# Reading a nanobody interface with a DUF6265 protein, one side chain at a time

The target was a DUF6265 domain-containing protein from Pseudomonadota: MGLAGWIIAMALQAGALPSLPAPPSLPCWIEGRWVSEEAEGKWTEENWTGCRAQTMLGTGRGGRADAVTSYEFMRIARNENGDLMFYGSPFGNPAAAFRAVRAGPAEVVFVNPNHTYPQRIRYWMEDGMLLAEASMIDGSKPQAWRYKRVAVK

The starting binder was this nanobody, numbered sequentially along its chain: EVQLLESGGGEVQPGGSLRLSCAASGFTSSDPTMSWYRQAPGKQREWVSTIIFEDFTYYAESVKGRFTISRDNAKNTLYLQMSSLRAEDTAVYYCAKRGTDTKGGKIRVEFYWGQGTLVTVKP

Backbone model:
Amino acid sequence: MGLAGWIIAMALQAGALPSLPAPPSLPCWIEGRWVSEEAEGKWTEENWTGCRAQTMLGTGRGGRADAVTSYEFMRIARNENGDLMFYGSPFGNPAAAFRAVRAGPAEVVFVNPNHTYPQRIRYWMEDGMLLAEASMIDGSKPQAWRYKRVAVK
Amino acid sequence: EVQLLESGGGEVQPGGSLRLSCAASGFTSSDPTMSWYRQAPGKQREWVSTIIFEDFTYYAESVKGRFTISRDNAKNTLYLQMSSLRAEDTAVYYCAKRGTDTKGGKIRVEFYWGQGTLVTVKP
């Protein structure tokens, strides 16, 4: 008798099944064009599609004044096991994969404890601003961004 | 006022067990991260374990399988259950919690540390 049979049998015996945890929802609230405040000529932006077919596509870029100094392709999607995943491809390099450990209506955290850096990526909303952070698993060596939503041209 | 207060340290024989506690108070940040670190005499502070929220736990290789981190949100308390203790586990153990300040257009991350609790494993 497999896991599904075990759950069905327990419901018949106890009168009510314990709820299985819901799979994490896609963080559809990240959709949009997001621009950081410039400091000393530095700027960073992220652009995210909305949710479609359990997938969001994203791009990031950073620069100084009139020069782009970094870019990244990103994807949030489910793997074959249904896990919610973040894939990051800085400069188009092969993607690093991070599994969601929390997803809520205004927060999502992805981890890969075996990655050199980062090991943790967090997105959350505060006061209409999108916050993003990359760090080690314990939160050390943080890099963080604060973005405002801007109109799509 | 932010406080972290460790307790539960003491002297123990090799192979023994101890349970450390850390009571947290005064935090306004929603940062979900708490950790244990340790520092042996003459050595740098090293990471021991991290818990994210209530149920995502991570361990240094040197303690994996012997130490268990947990937290009780109702009591605002972090725990470290240590077992199969060895002489190399002798150290002052520190509770750490992150605070994140996102105001003023910049994100600032601060680590707050307790005073530490001494664990001595006899040779």
């Amino acid at each position: 008798m497999g896991l599904a049979g075990w759950i069905i049998a327990m419901a018949l015996q106890a009168g009510a099944l314990p709820s299985l945890p819901a799979p994490p929802s896609l963080p559809c609230w990240i959709e949009g064009r997001w621009v950081s405040e410039e400091a000393e000529g530095k700027w960073t932006e992220e652009n995210w599609t909305g949710c479609r077919a359990q997938t969001m596509l994203g791009t990031g870029r950073g620069g100084r004044a009139d020069a782009v100094t970094s870019y990244e392709f990103m994807r949030i999607a489910r793997n074959e096991n249904g896990d919610l995943m973040f894939y990051g491809s800085p400069f188009g390099n092969p993607a690093a994969a991070f599994r969601a450990v929390r997803a809520g209506p205004a927060e999502v955290v992805f981890v890969n404890p075996n990655h050199t850096y980062p090991q943790r990526i967090r997105y959350w909303m505060e006061d209409g601003m999108l916050l993003a952070e990359a760090s080690m698993i314990d939160g050390s060596k943080p890099q963080a961004w604060r973005y405002k939503r801007v109109a799509v041209k | 006022e932010v406080q972290l207060l460790e307790s539960g340290g003491g002297e123990v024989q090799p192979g023994g067990s101890l349970r450390l506690s850390c009571a947290a108070s005064g935090f306004t940040s929603s940062d979900p991260t708490m950790s244990w670190y340790r520092q042996a005499p003459g050595k740098q502070r090293e990471w021991v374990s991290t818990i994210i929220f209530e149920d995502f736990t991570y361990y240094a290789e040197s303690v994996k399988g012997r130490f268990t981190i947990s937290r009780d949100n109702a009591k605002n308390t972090l725990y470290l259950q240590m077992s199969s203790l060895r002489a190399e586990d002798t150290a002052v153990y520190y509770c750490a919690k992150r605070g994140t300040d996102t105001k003023g257009g910049k994100i600032r991350v601060e680590f707050y540390w307790g005073q530490g609790t001494l664990v001595t494993v006899k040779p």

All the structures and binding outcomes here are predictions from modeled complexes, and none was measured.

## The binder's CDR3 and CDR2 against the target's strands

Our model estimated that T102N, in CDR3, greatly diminished binding. The threonine had hydrogen-bonded to target E126 and rested against target L131, while the asparagine mutant could not be placed reliably. Threonine offers a hydroxyl and a methyl group in a compact shape, which probably suited this part-polar, part-greasy patch.

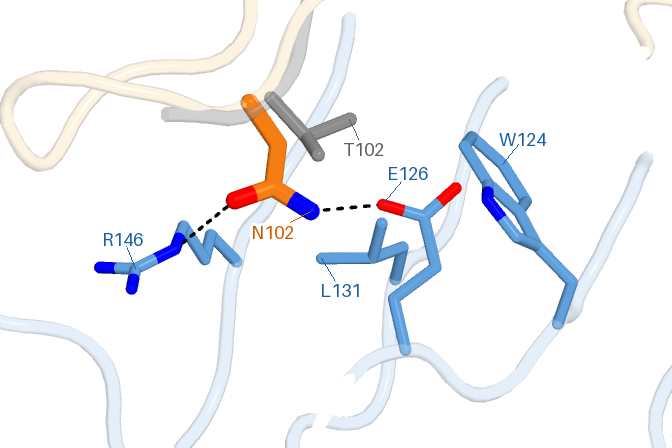
T102N near target W124, E126, L131 and R146, with the old side chain in gray, the new one in orange and target residues in blue. Throughout, dashed lines are the polar contacts of just the one model drawn; the text counts only contacts that most of the models share.

The F56V mutant's predicted grip on the target was tighter than before. Both the old and the new CDR2 side chain lay against target V101, so a small hydrophobic group apparently served that contact without the bulk of a ring. F56V became part of the parent sequence, the best design so far and the base for the next change.

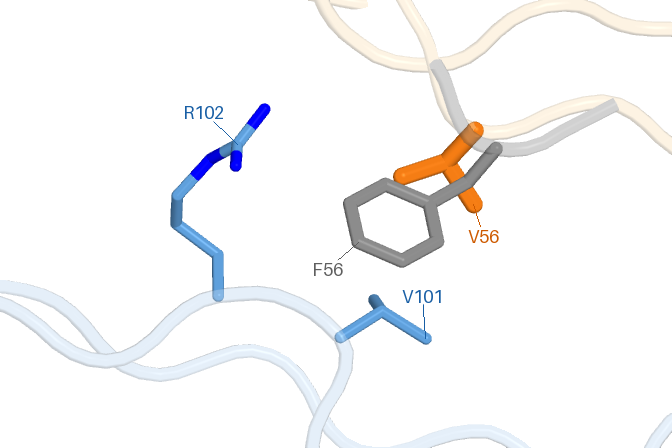
F56V beside target V101 and R102.

For modeled binding, F53K was very harmful. The phenylalanine had leaned on target R102, E107 and V109, and with lysine no dependable binding arrangement emerged. Losing a broad nonpolar face and putting a positive charge near target R102 may both have contributed.

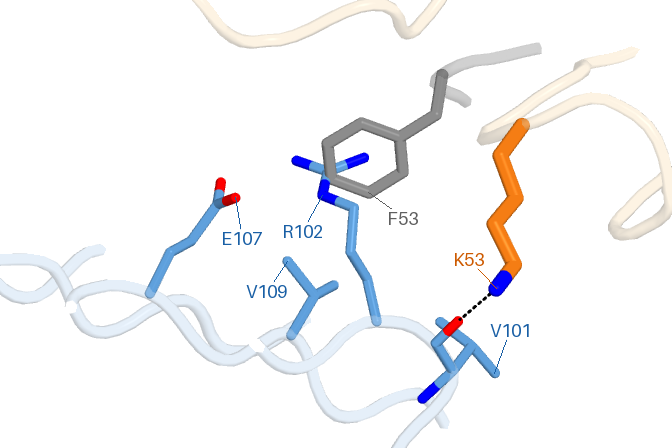
F53K with target V101, R102, E107 and V109.

Had the binder taken on T102R, the expected result would have been a large loss of binding. The model found no convincing complex to replace the one in which threonine met target E126 and L131. Arginine could in principle pair with that glutamate, but this result and the asparagine one suggested that threonine's shape mattered more.

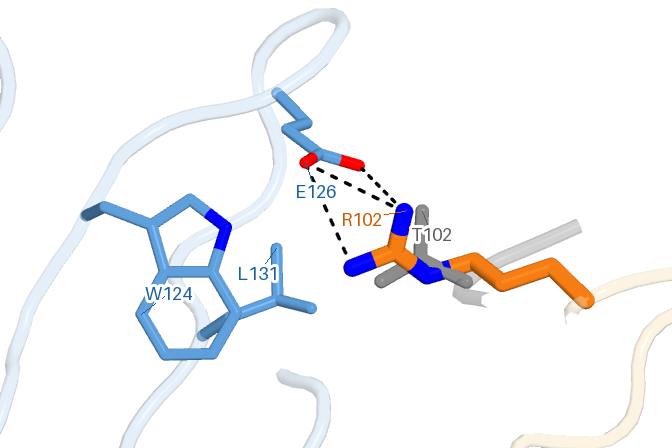
T102R with target W124, E126 and L131.

## Around the target's 137–142 loop

Our model estimated that V109L, in the binder's CDR3, sharply diminished binding. Valine had sat against target P142, whereas leucine held no lasting contact. Binder T102 also lost its hydrogen bond to target E126, and binder I107 left target A144, while binder D31 gained a salt bridge to target R120. The longer side chain seemed to unsettle the way CDR3 lay.

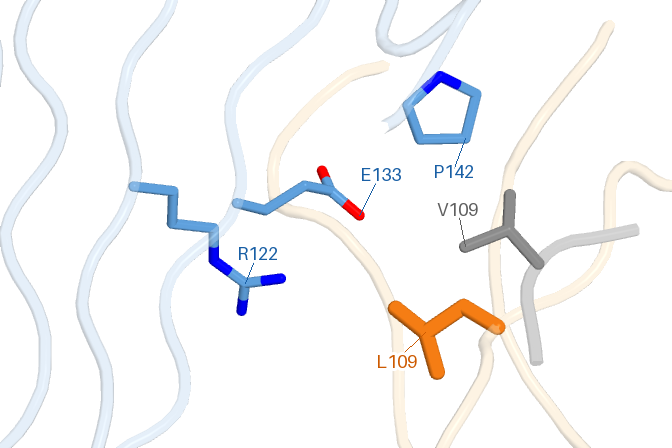
Binder V109L near target R122, E133 and P142.

The T50H mutant's computed grip was looser than before. In CDR2, threonine had touched target D138, and histidine reached target I137 as well. However, the binder's framework residue W47 lost contact with both, and binder T102 lost its hydrogen bond to target E126. The ring may have won its extra contact by crowding a useful neighbor.

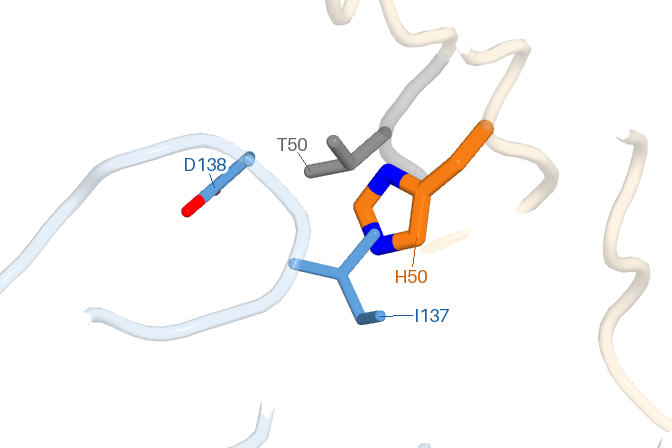
T50H beside target I137 and D138.

For predicted binding, R108T was beneficial. Neither arginine nor threonine at this CDR3 position kept steady contact with the target, so the contacts did not explain the gain. R108T joined F56V in the parent sequence.

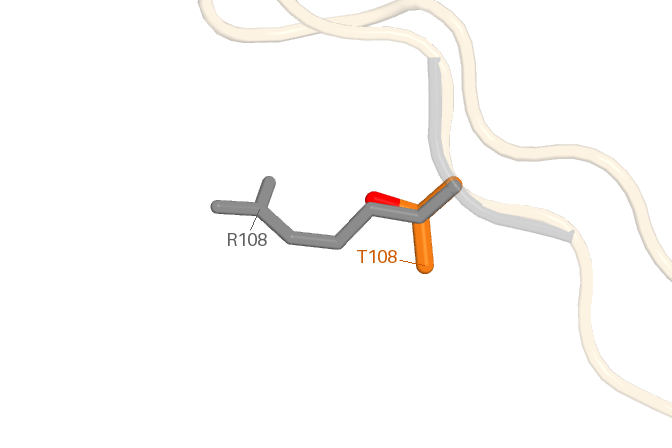
R108T, with no target residue close enough to draw.

With I52L in CDR2, the expected result was a loss of binding. Isoleucine had rested on target R120, while leucine only grazed target V101, V111, R120 and I137. Binder W47 came away from target I137 and D138, and binder D55 lost a salt bridge to target R102. New polar contacts from binder S30 and D31 apparently did not compensate, and the parent sequence stayed as it was.

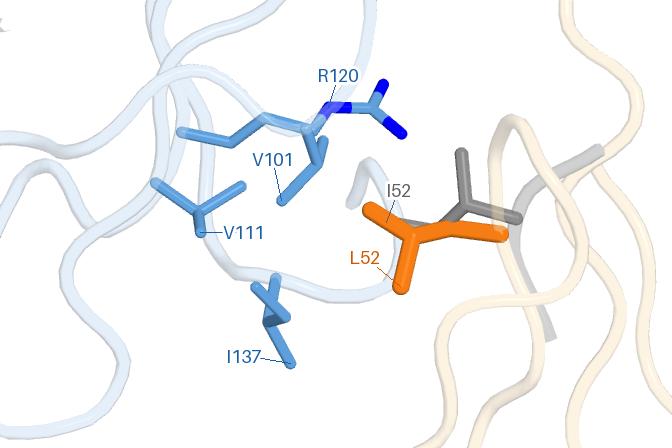
I52L among target V101, V111, R120 and I137.

Our model estimated that T33E, in CDR1, severely diminished binding. Threonine had hydrogen-bonded to target R120, and the glutamate mutant had no trustworthy placement. An acid might look like a natural partner for arginine, but target D138 also lay close by, so repulsion or the extra length could have outweighed the attraction.

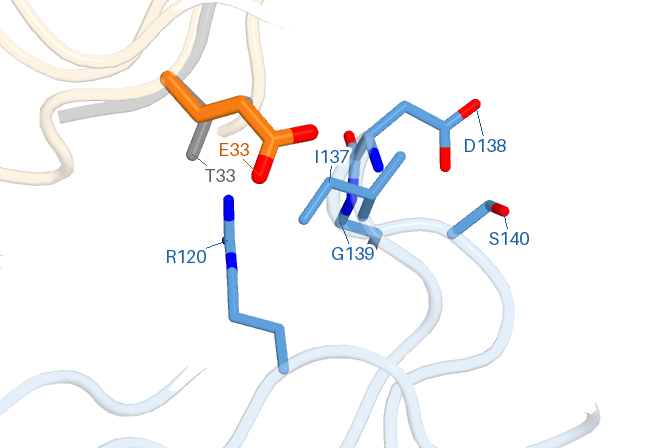
T33E, laid onto the earlier design's pose, with target R120, I137, D138, G139 and S140.

The binder's V109E mutant had a far looser predicted grip than the parent sequence. Valine's contact with target P142 gave way to a complex too uncertain to interpret. With both a larger hydrophobic residue and a charged one faring badly, this spot appeared to favor a compact, nonpolar side chain.

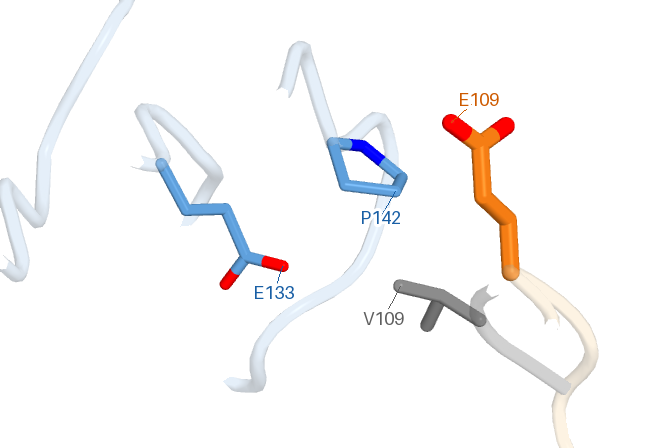
Binder V109E near target E133 and P142.

## CDR3 at the edge of the interface

For modeled binding, K103S was essentially inconsequential. Neither side chain engaged the target steadily, which suggested that lysine's charge and length contributed little. The parent sequence kept K103.

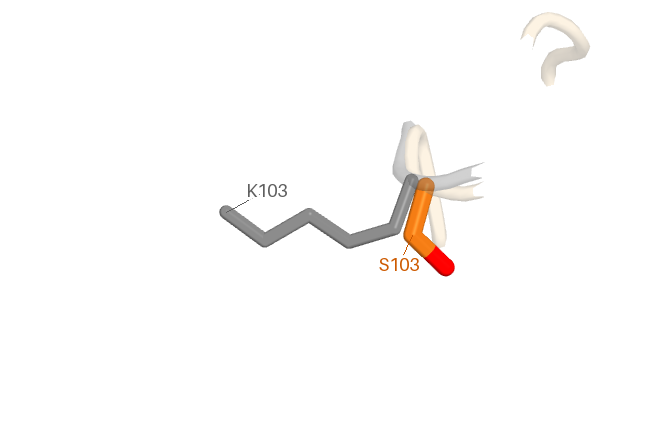
K103S, with no target residue within drawing range.

Had the binder adopted K103F, the predicted result would have been a large loss of binding. Unlike lysine, phenylalanine settled against target R146. Meanwhile, binder T102 stopped packing against target E126, and binder W47 lost target I137 and D138. Accommodating the ring may have shifted the binder away from better contacts.

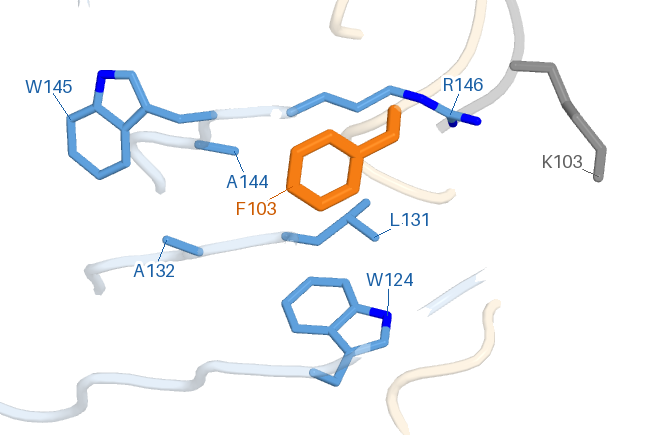
K103F, with the old binder laid onto the new pose, near target W124, L131, W145 and R146.

Our model estimated that E110Y boosted binding. Neither residue made a persistent target contact, and binder I107 actually lost contact with target W145 and R146, so the interface offered no clear reason. E110Y was carried forward alongside F56V and R108T.

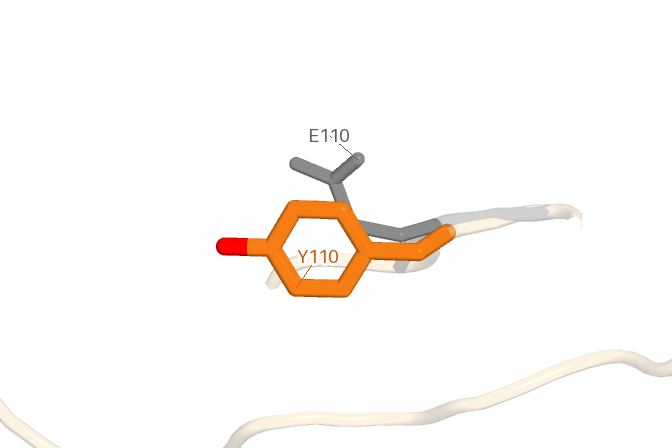
E110Y, with no target residue near enough to show.

The G105R mutant's computed grip was about as tight as before. Glycine had only brushed target R146, while arginine hydrogen-bonded to it through the backbone, as did binder T102 and G104. Binder K103 also gained a salt bridge to target D127. These additions brought no clear predicted advantage, and glycine stayed.

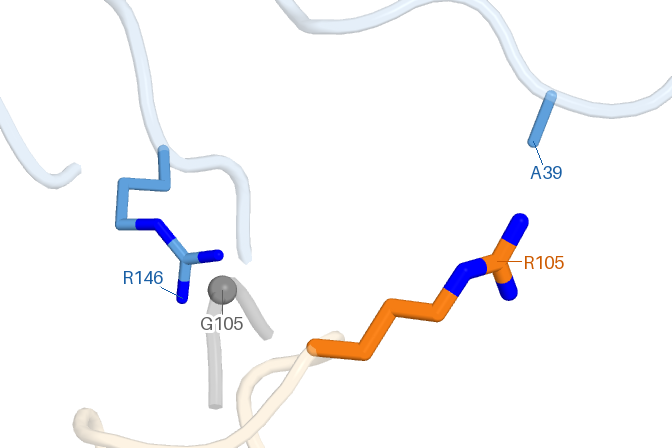
G105R with target A39 and R146.

## CDR2's hydrophobic contacts and the CDR3 loop

For predicted binding, I52L on the updated parent sequence was beneficial, and it was kept. This time leucine preserved isoleucine's packing against target R120, although binder F53 left target V109 and binder E54 lost its salt bridge to target R102. The only sequence difference from the earlier I52L mutant was E110Y, so leucine's value seemed to depend on the rest of the binder.

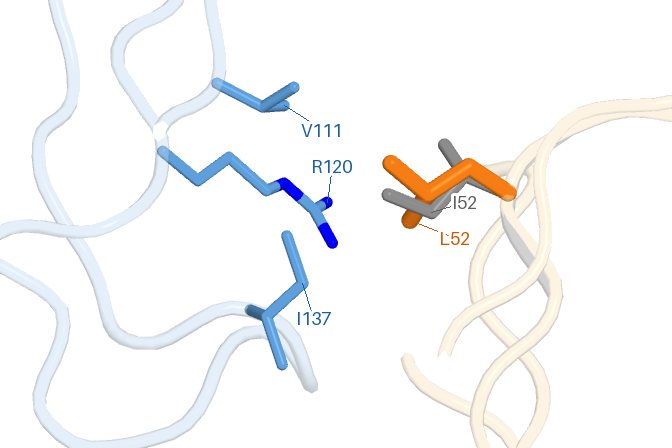
I52L with target V111, R120 and I137.

Had the binder taken on Y58W, the expected result would have been weaker binding. Tyrosine had covered target P113 and I137, and tryptophan added target V111. Binder F53 and E54 regained contacts, while binder T33 lost its packing against target D138. That trade did not readily explain the decline, and tyrosine remained.

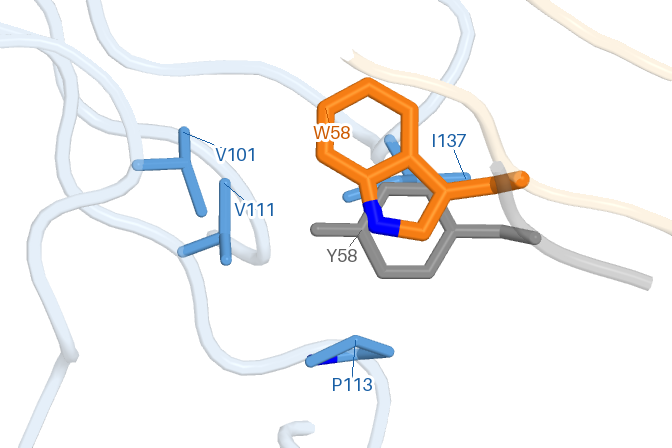
Y58W with target V101, V111, P113 and I137.

Our model estimated that K103G greatly diminished binding. Like lysine, glycine had no stable target contact, yet binder L52 moved from target R120 to I137, and binder D31 paired with target R120. Since serine had been tolerated here, the lost charge was an unlikely cause. Glycine may instead have made CDR3 too flexible.

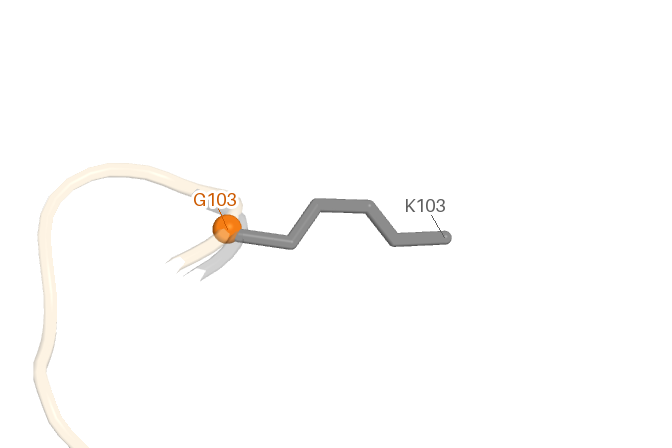
K103G, with no target residue close enough to appear.

## The interface as a whole

The best design carried I52L, F56V, R108T and E110Y, and its predicted binding was far better than that of the starting nanobody.

Its sequence was: EVQLLESGGGEVQPGGSLRLSCAASGFTSSDPTMSWYRQAPGKQREWVSTILFEDVTYYAESVKGRFTISRDNAKNTLYLQMSSLRAEDTAVYYCAKRGTDTKGGKITVYFYWGQGTLVTVKP

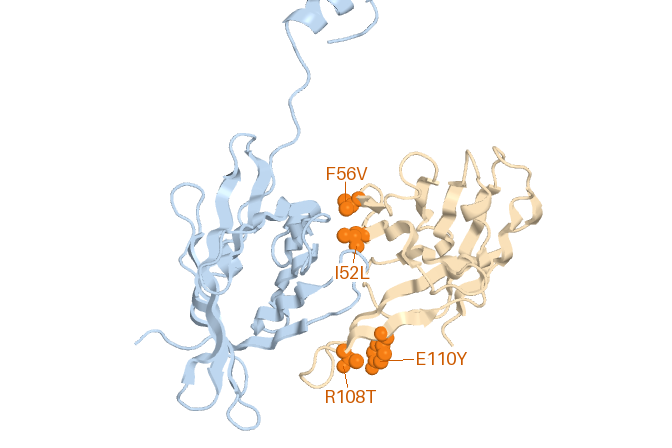
The final complex, with the target in pale blue, the binder in pale orange and the side chains that differ from the start as orange spheres.

The predictions favored a binder that surrounded the target's 137–142 loop. Binder Y37 hydrogen-bonded to target D138, with binder T33, W47 and T50 packed around that residue. Binder R98 bonded to the backbone of target G139 and formed a salt bridge with target E133, while binder F111 covered target G139 and S140. Binder Y37, W47, R98 and F111 were never varied, so their roles rested on the modeled contacts alone.

Compact side chains were favored at several contact points: threonine at binder 33 and 102 for hydrogen bonds to target R120 and E126, threonine at binder 50, and valine at binder 56 and 109 against target V101 and P142. Aromatic rings suited binder F53 against target R102 and binder Y58 against target P113 and I137. Binder I107 supplied hydrophobic packing against target W124, L131 and A144, and binder L52 rested on target R120, although leucine was preferred only once E110Y was present.

The predictions argued against adding bulk at binder 50, 58, 102 or 109, against the charged replacements tried at 33, 53, 102 and 109, and against glycine or phenylalanine at 103. Extra contacts alone were a poor guide: every mutant that gained a salt bridge from binder D31 to target R120, or lost binder W47's hold on the target loop, had weaker predicted binding. The favored designs kept that loop snugly held, and some of their gains came from binder positions 108 and 110, which made no steady contact with the target.